The starting design is a nanobody of 126 residues that lays its CDR3 loop along an exposed strand of an exosome subunit from Pyrobaculum. Every structure and binding effect described here is predicted by computation, and none has been measured.

Target sequence (possibly one domain of the protein): MRCRYVEISVIIHATESLERVLEALRNFFGPLPIVVEVYEGHHGNPIYLATSYVEDCDGLLDKLCAAFSREVPASRGEGEGLYYLRLDKQALARGQVRAVDHDDVVRLKIRTKGDLCTG

Starting nanobody: QVQLVESGGGLVQAGDSLRLSCAASGRTSSISLVAWFRQAPGKEREFVAAILWKQDNTYYADSVRGRFTISKDNAKNTVNLRMNSLKSEDTAIYYCAANTGKFGYVFLSARFFDYWGQGTQVTVSS

The two are predicted to dock like this:
Amino acid sequence: MRCRYVEISVIIHATESLERVLEALRNFFGPLPIVVEVYEGHHGNPIYLATSYVEDCDGLLDKLCAAFSREVPASRGEGEGLYYLRLDKQALARGQVRAVDHDDVVRLKIRTKGDLCTG
Amino acid sequence: QVQLVESGGGLVQAGDSLRLSCAASGRTSSISLVAWFRQAPGKEREFVAAILWKQDNTYYADSVRGRFTISKDNAKNTVNLRMNSLKSEDTAIYYCAANTGKFGYVFLSARFFDYWGQGTQVTVSS
């Protein structure tokens, strides 16, 4: 198994549709269980944290590699096979996969045996 | 509609084990998630553990991880919470709750649960 795990997380603010963002995650990542936590924001408004942890993830890794023409713009973490990727949350809600550097993102932490994408 | 009935609460000593049961009836095929919440006096209702009804994935609050085990008995439509190594901090009314129709989502806030049992008291004496 090439993919050890993927951790997925996204912060969803009160000004956004919780249902739309959750649907976007399901549409791209598949029927993975998604944990939804609620926190109180600065003015008492809800802030949602949606997370998923996936261990059978070779298929997900293949989707990511295909979406980026096998050149996924992930940054490396400490140790072997650790990668971080930020996907534009709003683009994902429209069915588009786009890597970005800002904070309005779906965050991926990916642990692999070897390279992220293989030929 | 879904009805939930808790049982198994009681008075125990610190370090003891206790098993709570939540019997589900009615339109049980619509259940997507069952969770246990608890409420101590003067506090808000807090998440304890959850199980996805069809997928059997389990989730635990940090304060109970490693001590509590949630499981489902499909033949009886029953969700159980086995509580080991009980502490005085575990004293609370324990509630069983169900979410319906939102398969694959694990909600940790009481606001997302449509159906609730009446609660069962667990008291842990030192």
């Amino acid at each position: 198994m090439r993919c050890r795990y993927v951790e997925i997380s996204v912060i969803i603010h009160a000004t956004e549709s919780l249902e739309r963002v959750l649907e976007a995650l399901r549409n791209f990542f598949g029927p993975l269980p998604i944990v939804v936590e609620v926190y109180e924001g600065h003015h008492g408004n809800p802030i949602y944290l949606a997370t998923s942890y996936v261990e059978d993830c070779d298929g997900l890794l293949d989707k990511l590699c295909a979406a980026f023409s096998r050149e996924v713009p992930a940054s490396r973490g400490e140790g072997e096979g650790l990668y971080y990727l930020r996907l534009d949350k709003q683009a994902l809600a429209r069915g588009q996969v786009r890597a970005v550097d800002h904070d309005d993102v779906v965050r991926l932490k990916i642990r692999t045996k070897g390279d992220l994408c293989t030929g | 509609q879904v009805q939930l009935v808790e049982s198994g609460g009681g008075l125990v000593q610190a370090g003891d084990s206790l098993r709570l049961s939540c019997a589900a009836s009615g339109r049980t095929s619509s259940i997507s998630l069952v969770a246990w919440f608890r409420q101590a006096p003067g506090k808000e209702r807090e998440f304890v553990a959850a199980i996805l009804w069809k997928q059997d994935n389990t989730y635990y609050a940090d304060s109970v991880r490693g001590r509590f085990t949630i499981s489902k008995d499909n033949a009886k439509n029953t969700v159980n919470l086995r509580m080991n190594s009980l502490k005085s901090e575990d004293t609370a009314i324990y509630y069983c709750a169900a979410n319906t129709g939102k398969f694959g989502y694990v909600f940790l806030s009481a606001r997302f649960f449509d159906y609730w049992g009446q609660g069962t008291q667990v008291t842990v004496s030192s």

Residues are numbered sequentially along each chain, not by an antibody convention. In CDR3, the backbones of G104, V106 and L108 form hydrogen bonds with the target's strand at I34 and V36. Around this pairing, the binder's Y105 reaches the helical residues L22 and R26, F107 covers V36, and F112 meets L18, V38 and Y48. From CDR2, L52 and Y59 rest against the target's P33 and V35. Each design below edits the reference, meaning the best design so far, and is compared with it.

The first edit is V106I. The binder's V106 bonds through its backbone to the target's I34 and V36, and its side chain lies against V35. The design comes out behind in the prediction, with no reliable placement on the target. Isoleucine keeps the branched shape that suits a strand but adds a carbon, so there may be little spare room here.

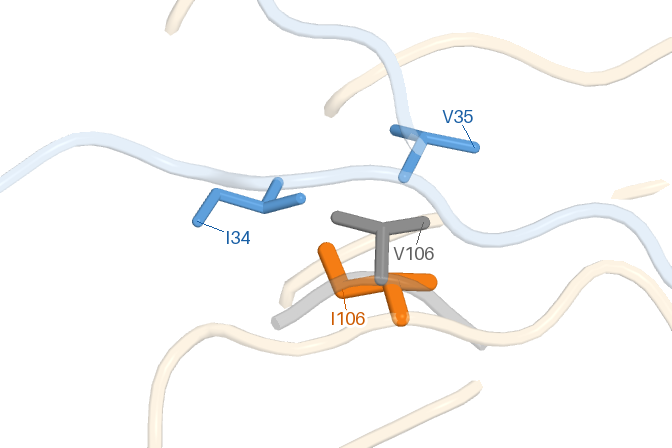
V106I near the target's I34 and V35, with the old side chain gray, the new one orange and target residues blue. These views use one predicted model apiece and draw its polar contacts as dashes; the text goes by what most predictions agree on, which may be fewer bonds.

Y105D replaces a tyrosine that lies against the target's L22, R26 and I34 and forms a hydrogen bond with R26. This design is predicted to bind far worse, and its position is uncertain. Aspartate might in principle pair with R26, but it is short and charged, and probably cannot replace the ring's cover over leucine and isoleucine.

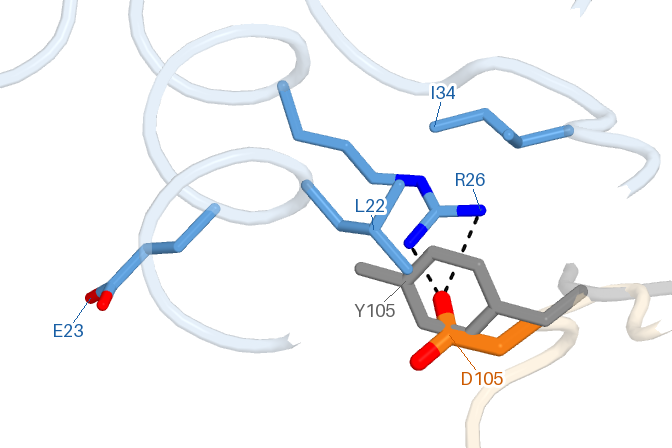
Y105D with the target's L22, E23, R26 and I34.

In CDR2, Y59N changes the tyrosine resting on the target's V35. It underperforms by a wide margin in silico, and no dependable pose emerges. A small polar amide likely leaves bare the valine that the ring covered.

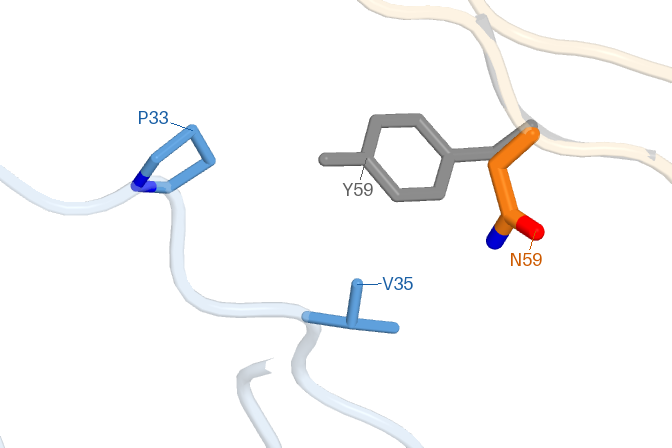
Y59N, laid onto the reference pose, with the target's P33 and V35.

Y105R returns to the tyrosine that spans the target's L22, R26 and I34. The design falls far behind in the prediction, again without a settled pose. Arginine has ample length but brings a positive charge near R26. Since both charges fare badly here, the simplest inference is that the site favors an uncharged ring.

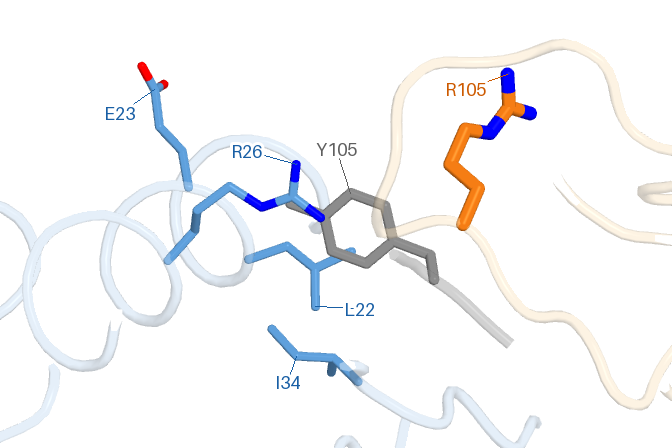
Y105R, laid onto the reference pose, with the target's L22, E23, R26 and I34.

L108Y alters a leucine whose side chain touches the target's V35 and E37 while its backbone bonds to V36. Predicted binding is much worse, and the nanobody cannot be placed with confidence. A long, rigid ring may be hard to accommodate so close to the paired backbones.

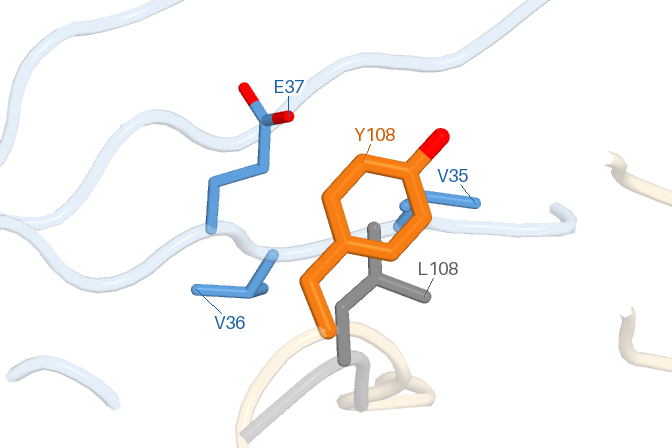
L108Y with the target's V35, V36 and E37.

L108S puts a small polar residue in place of the same leucine over the target's V35 and E37. It too comes out far behind in the prediction and lacks a trustworthy pose. Serine can make the same backbone bond, but has little surface to offer V35. Together, the two edits suggest a need for a nonpolar side chain of moderate size.

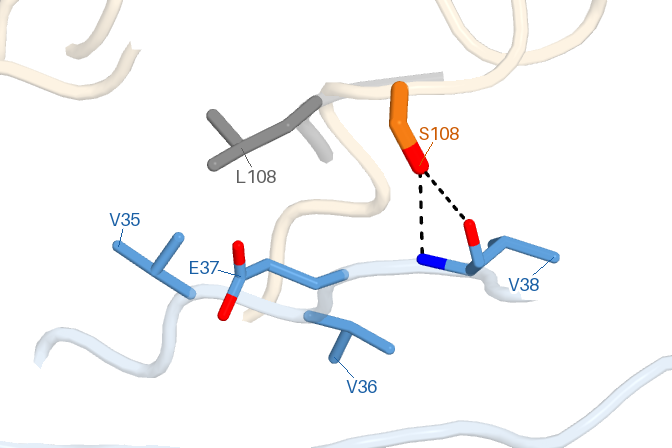
L108S with the target's V35, V36, E37 and V38.

F112W enlarges the ring that sits among the target's L18, V38 and Y48. The design strongly underperforms in silico, leaving the binding geometry unresolved. Tryptophan is still aromatic, so its greater bulk or its polar ring nitrogen may be what this hydrophobic patch resists.

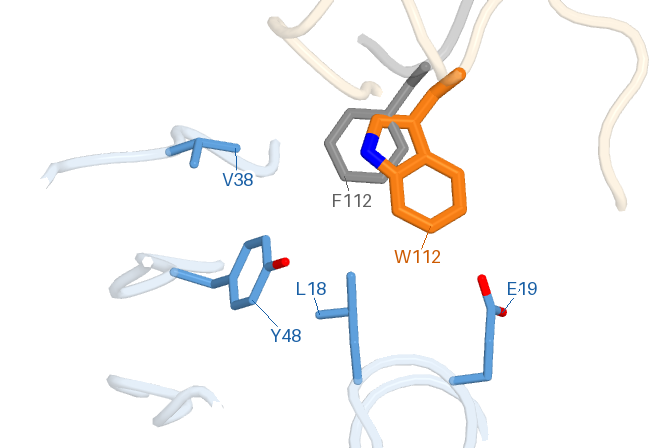
F112W with the target's L18, E19, V38 and Y48.

R111V changes an arginine that only grazes the target's V38, P46 and Y48. The design is predicted to bind worse. V111 makes no consistent contact, and the pose shifts. The binder's Q55 now meets the target's Y53 and E55, and its N57 meets Y53. Meanwhile the binder's L52 leaves P33, and the backbone bonds from F103 to R26 and from G104 to I34 disappear. Such broad change suggests that the arginine helps hold the loop in position.

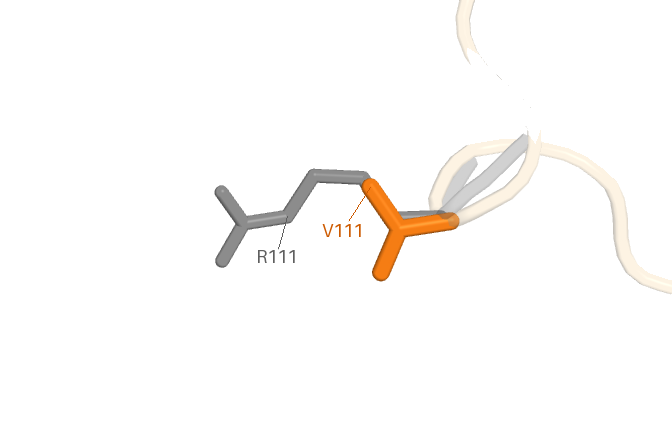
R111V, with the old binder laid onto the new pose and no target residue close enough to be drawn.

L52V shortens the CDR2 leucine that touches the target's P33. The prediction puts it far behind, with no clear placement. Valine is also hydrophobic, but it branches closer to the backbone and may not reach the proline.

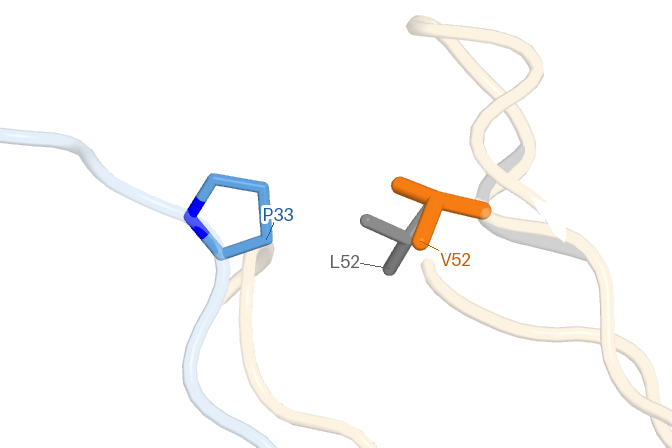
L52V, laid onto the reference pose, with the target's P33.

F107L exchanges the ring over the target's V36 for an aliphatic side chain. This design is predicted to bind much worse, and its pose is unreliable. Hydrophobicity alone seems insufficient, perhaps because leucine lacks the broad, flat face of phenylalanine.

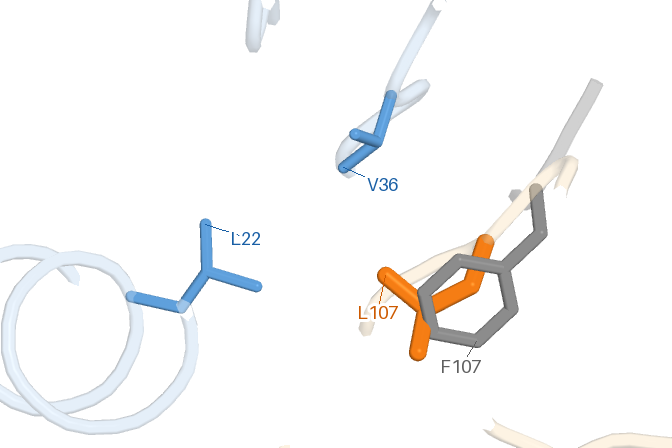
F107L with the target's L22 and V36.

F107Y adds a hydroxyl to that same ring over the target's V36. The design comes out ahead in the prediction and becomes the reference, so Y107 is carried forward. The tyrosine keeps the V36 contact, and the binder's R111 now rests against the target's V38. Alongside the leucine result, this points to a preference for a ring. The hydroxyl has no evident partner on the target, so the contacts do not fully explain the gain.

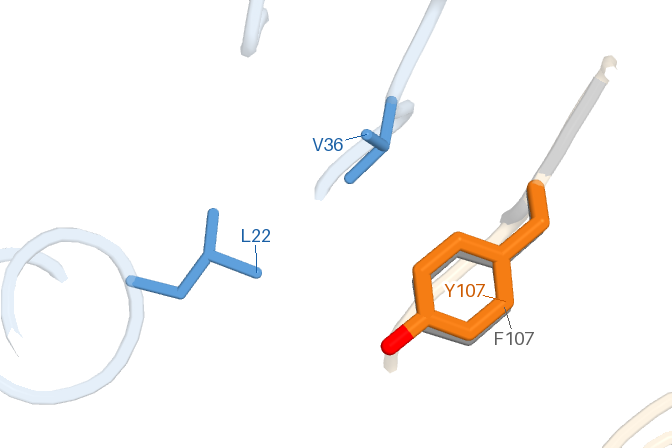
F107Y with the target's L22 and V36.

On this new reference, F112L replaces the phenylalanine among the target's L18, V38 and Y48. It underperforms badly in silico, and no convincing pose is found. Leucine may be too small to span the patch. With tryptophan also disfavored, the fit appears to depend on size and shape.

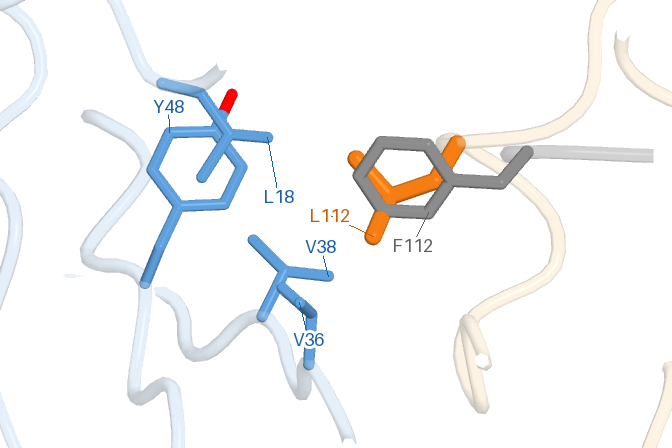
F112L with the target's L18, V36, V38 and Y48.

L108Y is now made beside Y107, again replacing the leucine that touches the target's V35 and E37 and bonds to V36. It is predicted to bind far worse than the reference, and its placement remains in doubt. The neighboring edit apparently does nothing to make room for a ring here.

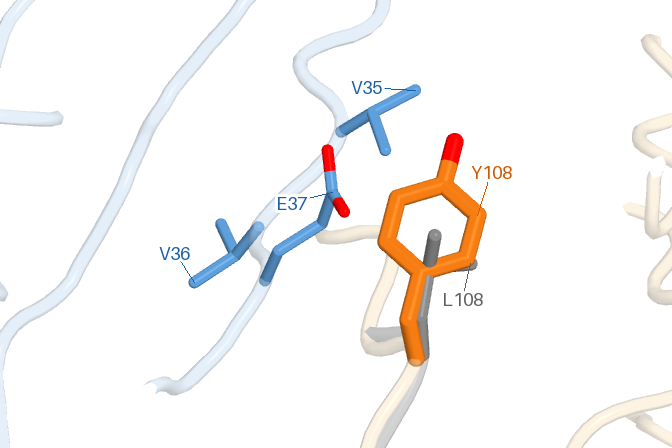
L108Y, laid onto the reference pose, with the target's V35, V36 and E37.

N57F changes a CDR2 asparagine that just brushes the target's P33. The design outperforms the reference in silico and takes its place, carrying both F57 and Y107. The new ring lies against the target's P33 and V35. Proline and valine offer nonpolar surfaces that suit an aromatic face better than an amide, so the gain plausibly comes from extending the cover already given by the binder's L52 and Y59.

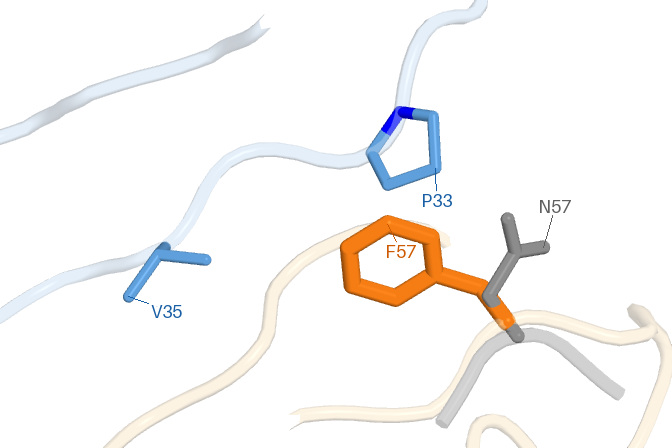
N57F with the target's P33 and V35.

With F57 also present, L108Y once more replaces the leucine beside the target's V35, V36 and E37. The design comes out far behind in the prediction. This time its contacts can be read: Y108 touches V35 and E37, but the backbone bond to V36 is gone, and the binder's F57 loses V35. The tyrosine seems to keep its side-chain contacts at the expense of the strand pairing, which would also fit the earlier results for this edit.

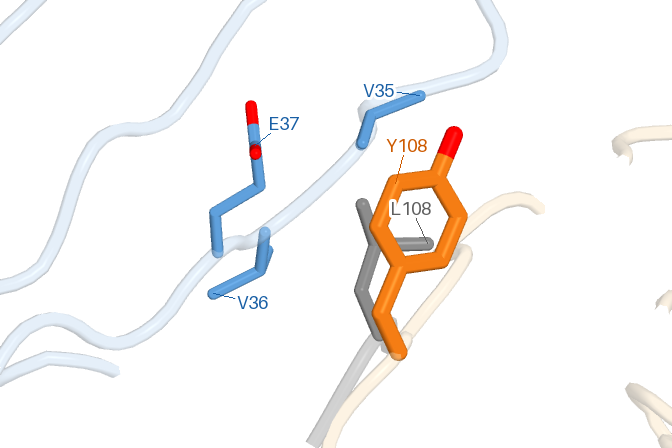
L108Y with the target's V35, V36 and E37.

R111G removes the side chain that skims the target's V38, P46 and Y48. Predicted binding is far worse, with no well-defined pose. Those light contacts hardly account for so large a loss. As with valine, the loop may lose support that arginine provides, and glycine could loosen it further.

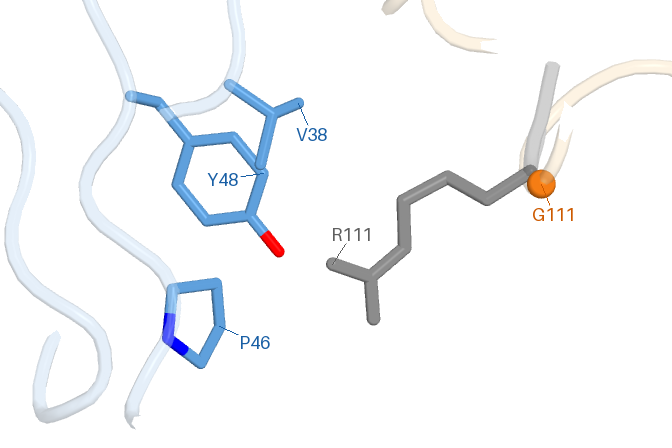
R111G, laid onto the reference pose, with the target's V38, P46 and Y48.

F112P puts proline in place of the ring against the target's L18, V38 and Y48. The design underperforms heavily in silico and cannot be positioned reliably. Proline probably falls short of the patch, and its restricted backbone may also distort the loop.

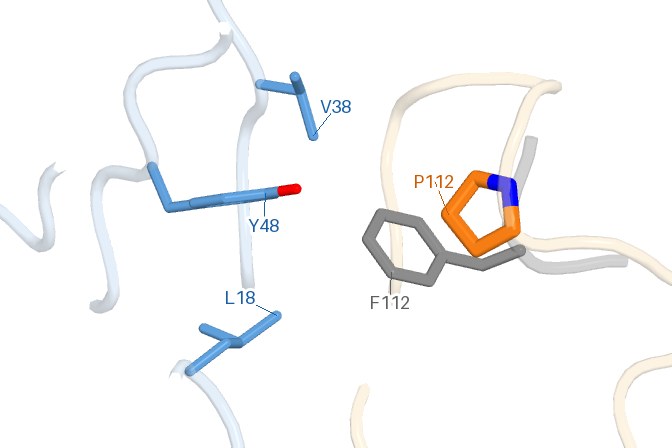
F112P with the target's L18, V38 and Y48.

F103Y adds a hydroxyl to a residue that, in the current reference, makes only glancing contact with the target's R26. The design comes out about level in the prediction, and the edit is not kept. Y103 is just as marginal to R26, suggesting that the hydroxyl finds little to bond with or obstruct.

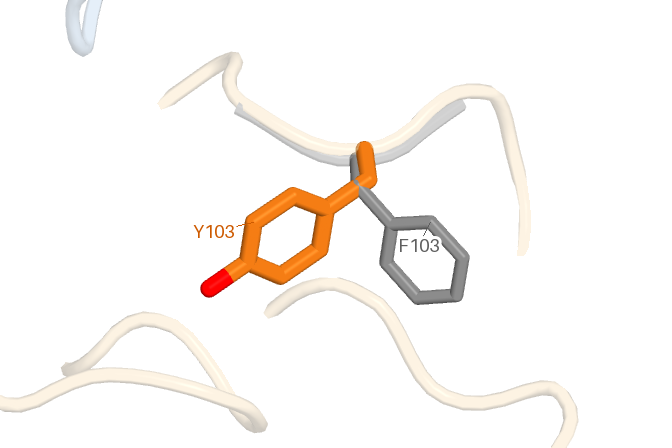
F103Y, with no target residue close enough to be drawn.

The best design overall is N57F+F107Y. It is predicted to bind far better than the starting nanobody, and its interface is modelled with confidence.

Final nanobody: QVQLVESGGGLVQAGDSLRLSCAASGRTSSISLVAWFRQAPGKEREFVAAILWKQDFTYYADSVRGRFTISKDNAKNTVNLRMNSLKSEDTAIYYCAANTGKFGYVYLSARFFDYWGQGTQVTVSS

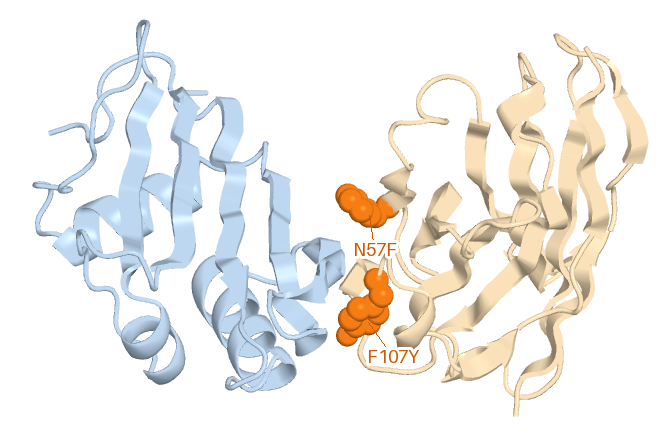
The whole final complex, with the target pale blue, the binder pale orange and the side chains that differ from the start as orange spheres.

The predictions favor a binder that pairs with the target's strand at I34 and V36, here through the backbones of G104, V106 and L108, and covers the nonpolar surface around it. Along that pairing they prefer compact hydrophobic side chains: valine at 106 and leucine at 108. Rings suit the flanks, with tyrosine at 105 over the target's L22, R26 and I34, tyrosine at 107 over V36, and phenylalanine at 112 among L18, V38 and Y48. The target's P33 and V35 are best covered by leucine at 52, phenylalanine at 57 and tyrosine at 59. In the final model the binder's S109 also touches V38, and its K102 forms salt bridges with E19 and E23, though no edit tests either.

The predictions disfavor charge at 105, extra bulk at 106, 108 and 112, and smaller side chains at 52, 59, 107, 108 and 112. They also favor keeping arginine at 111 despite its slight contact, while 103 accepts either phenylalanine or tyrosine. In these models, the target rewards added nonpolar cover at the rim of the site, provided the strand pairing and its closely fitted side chains stay intact.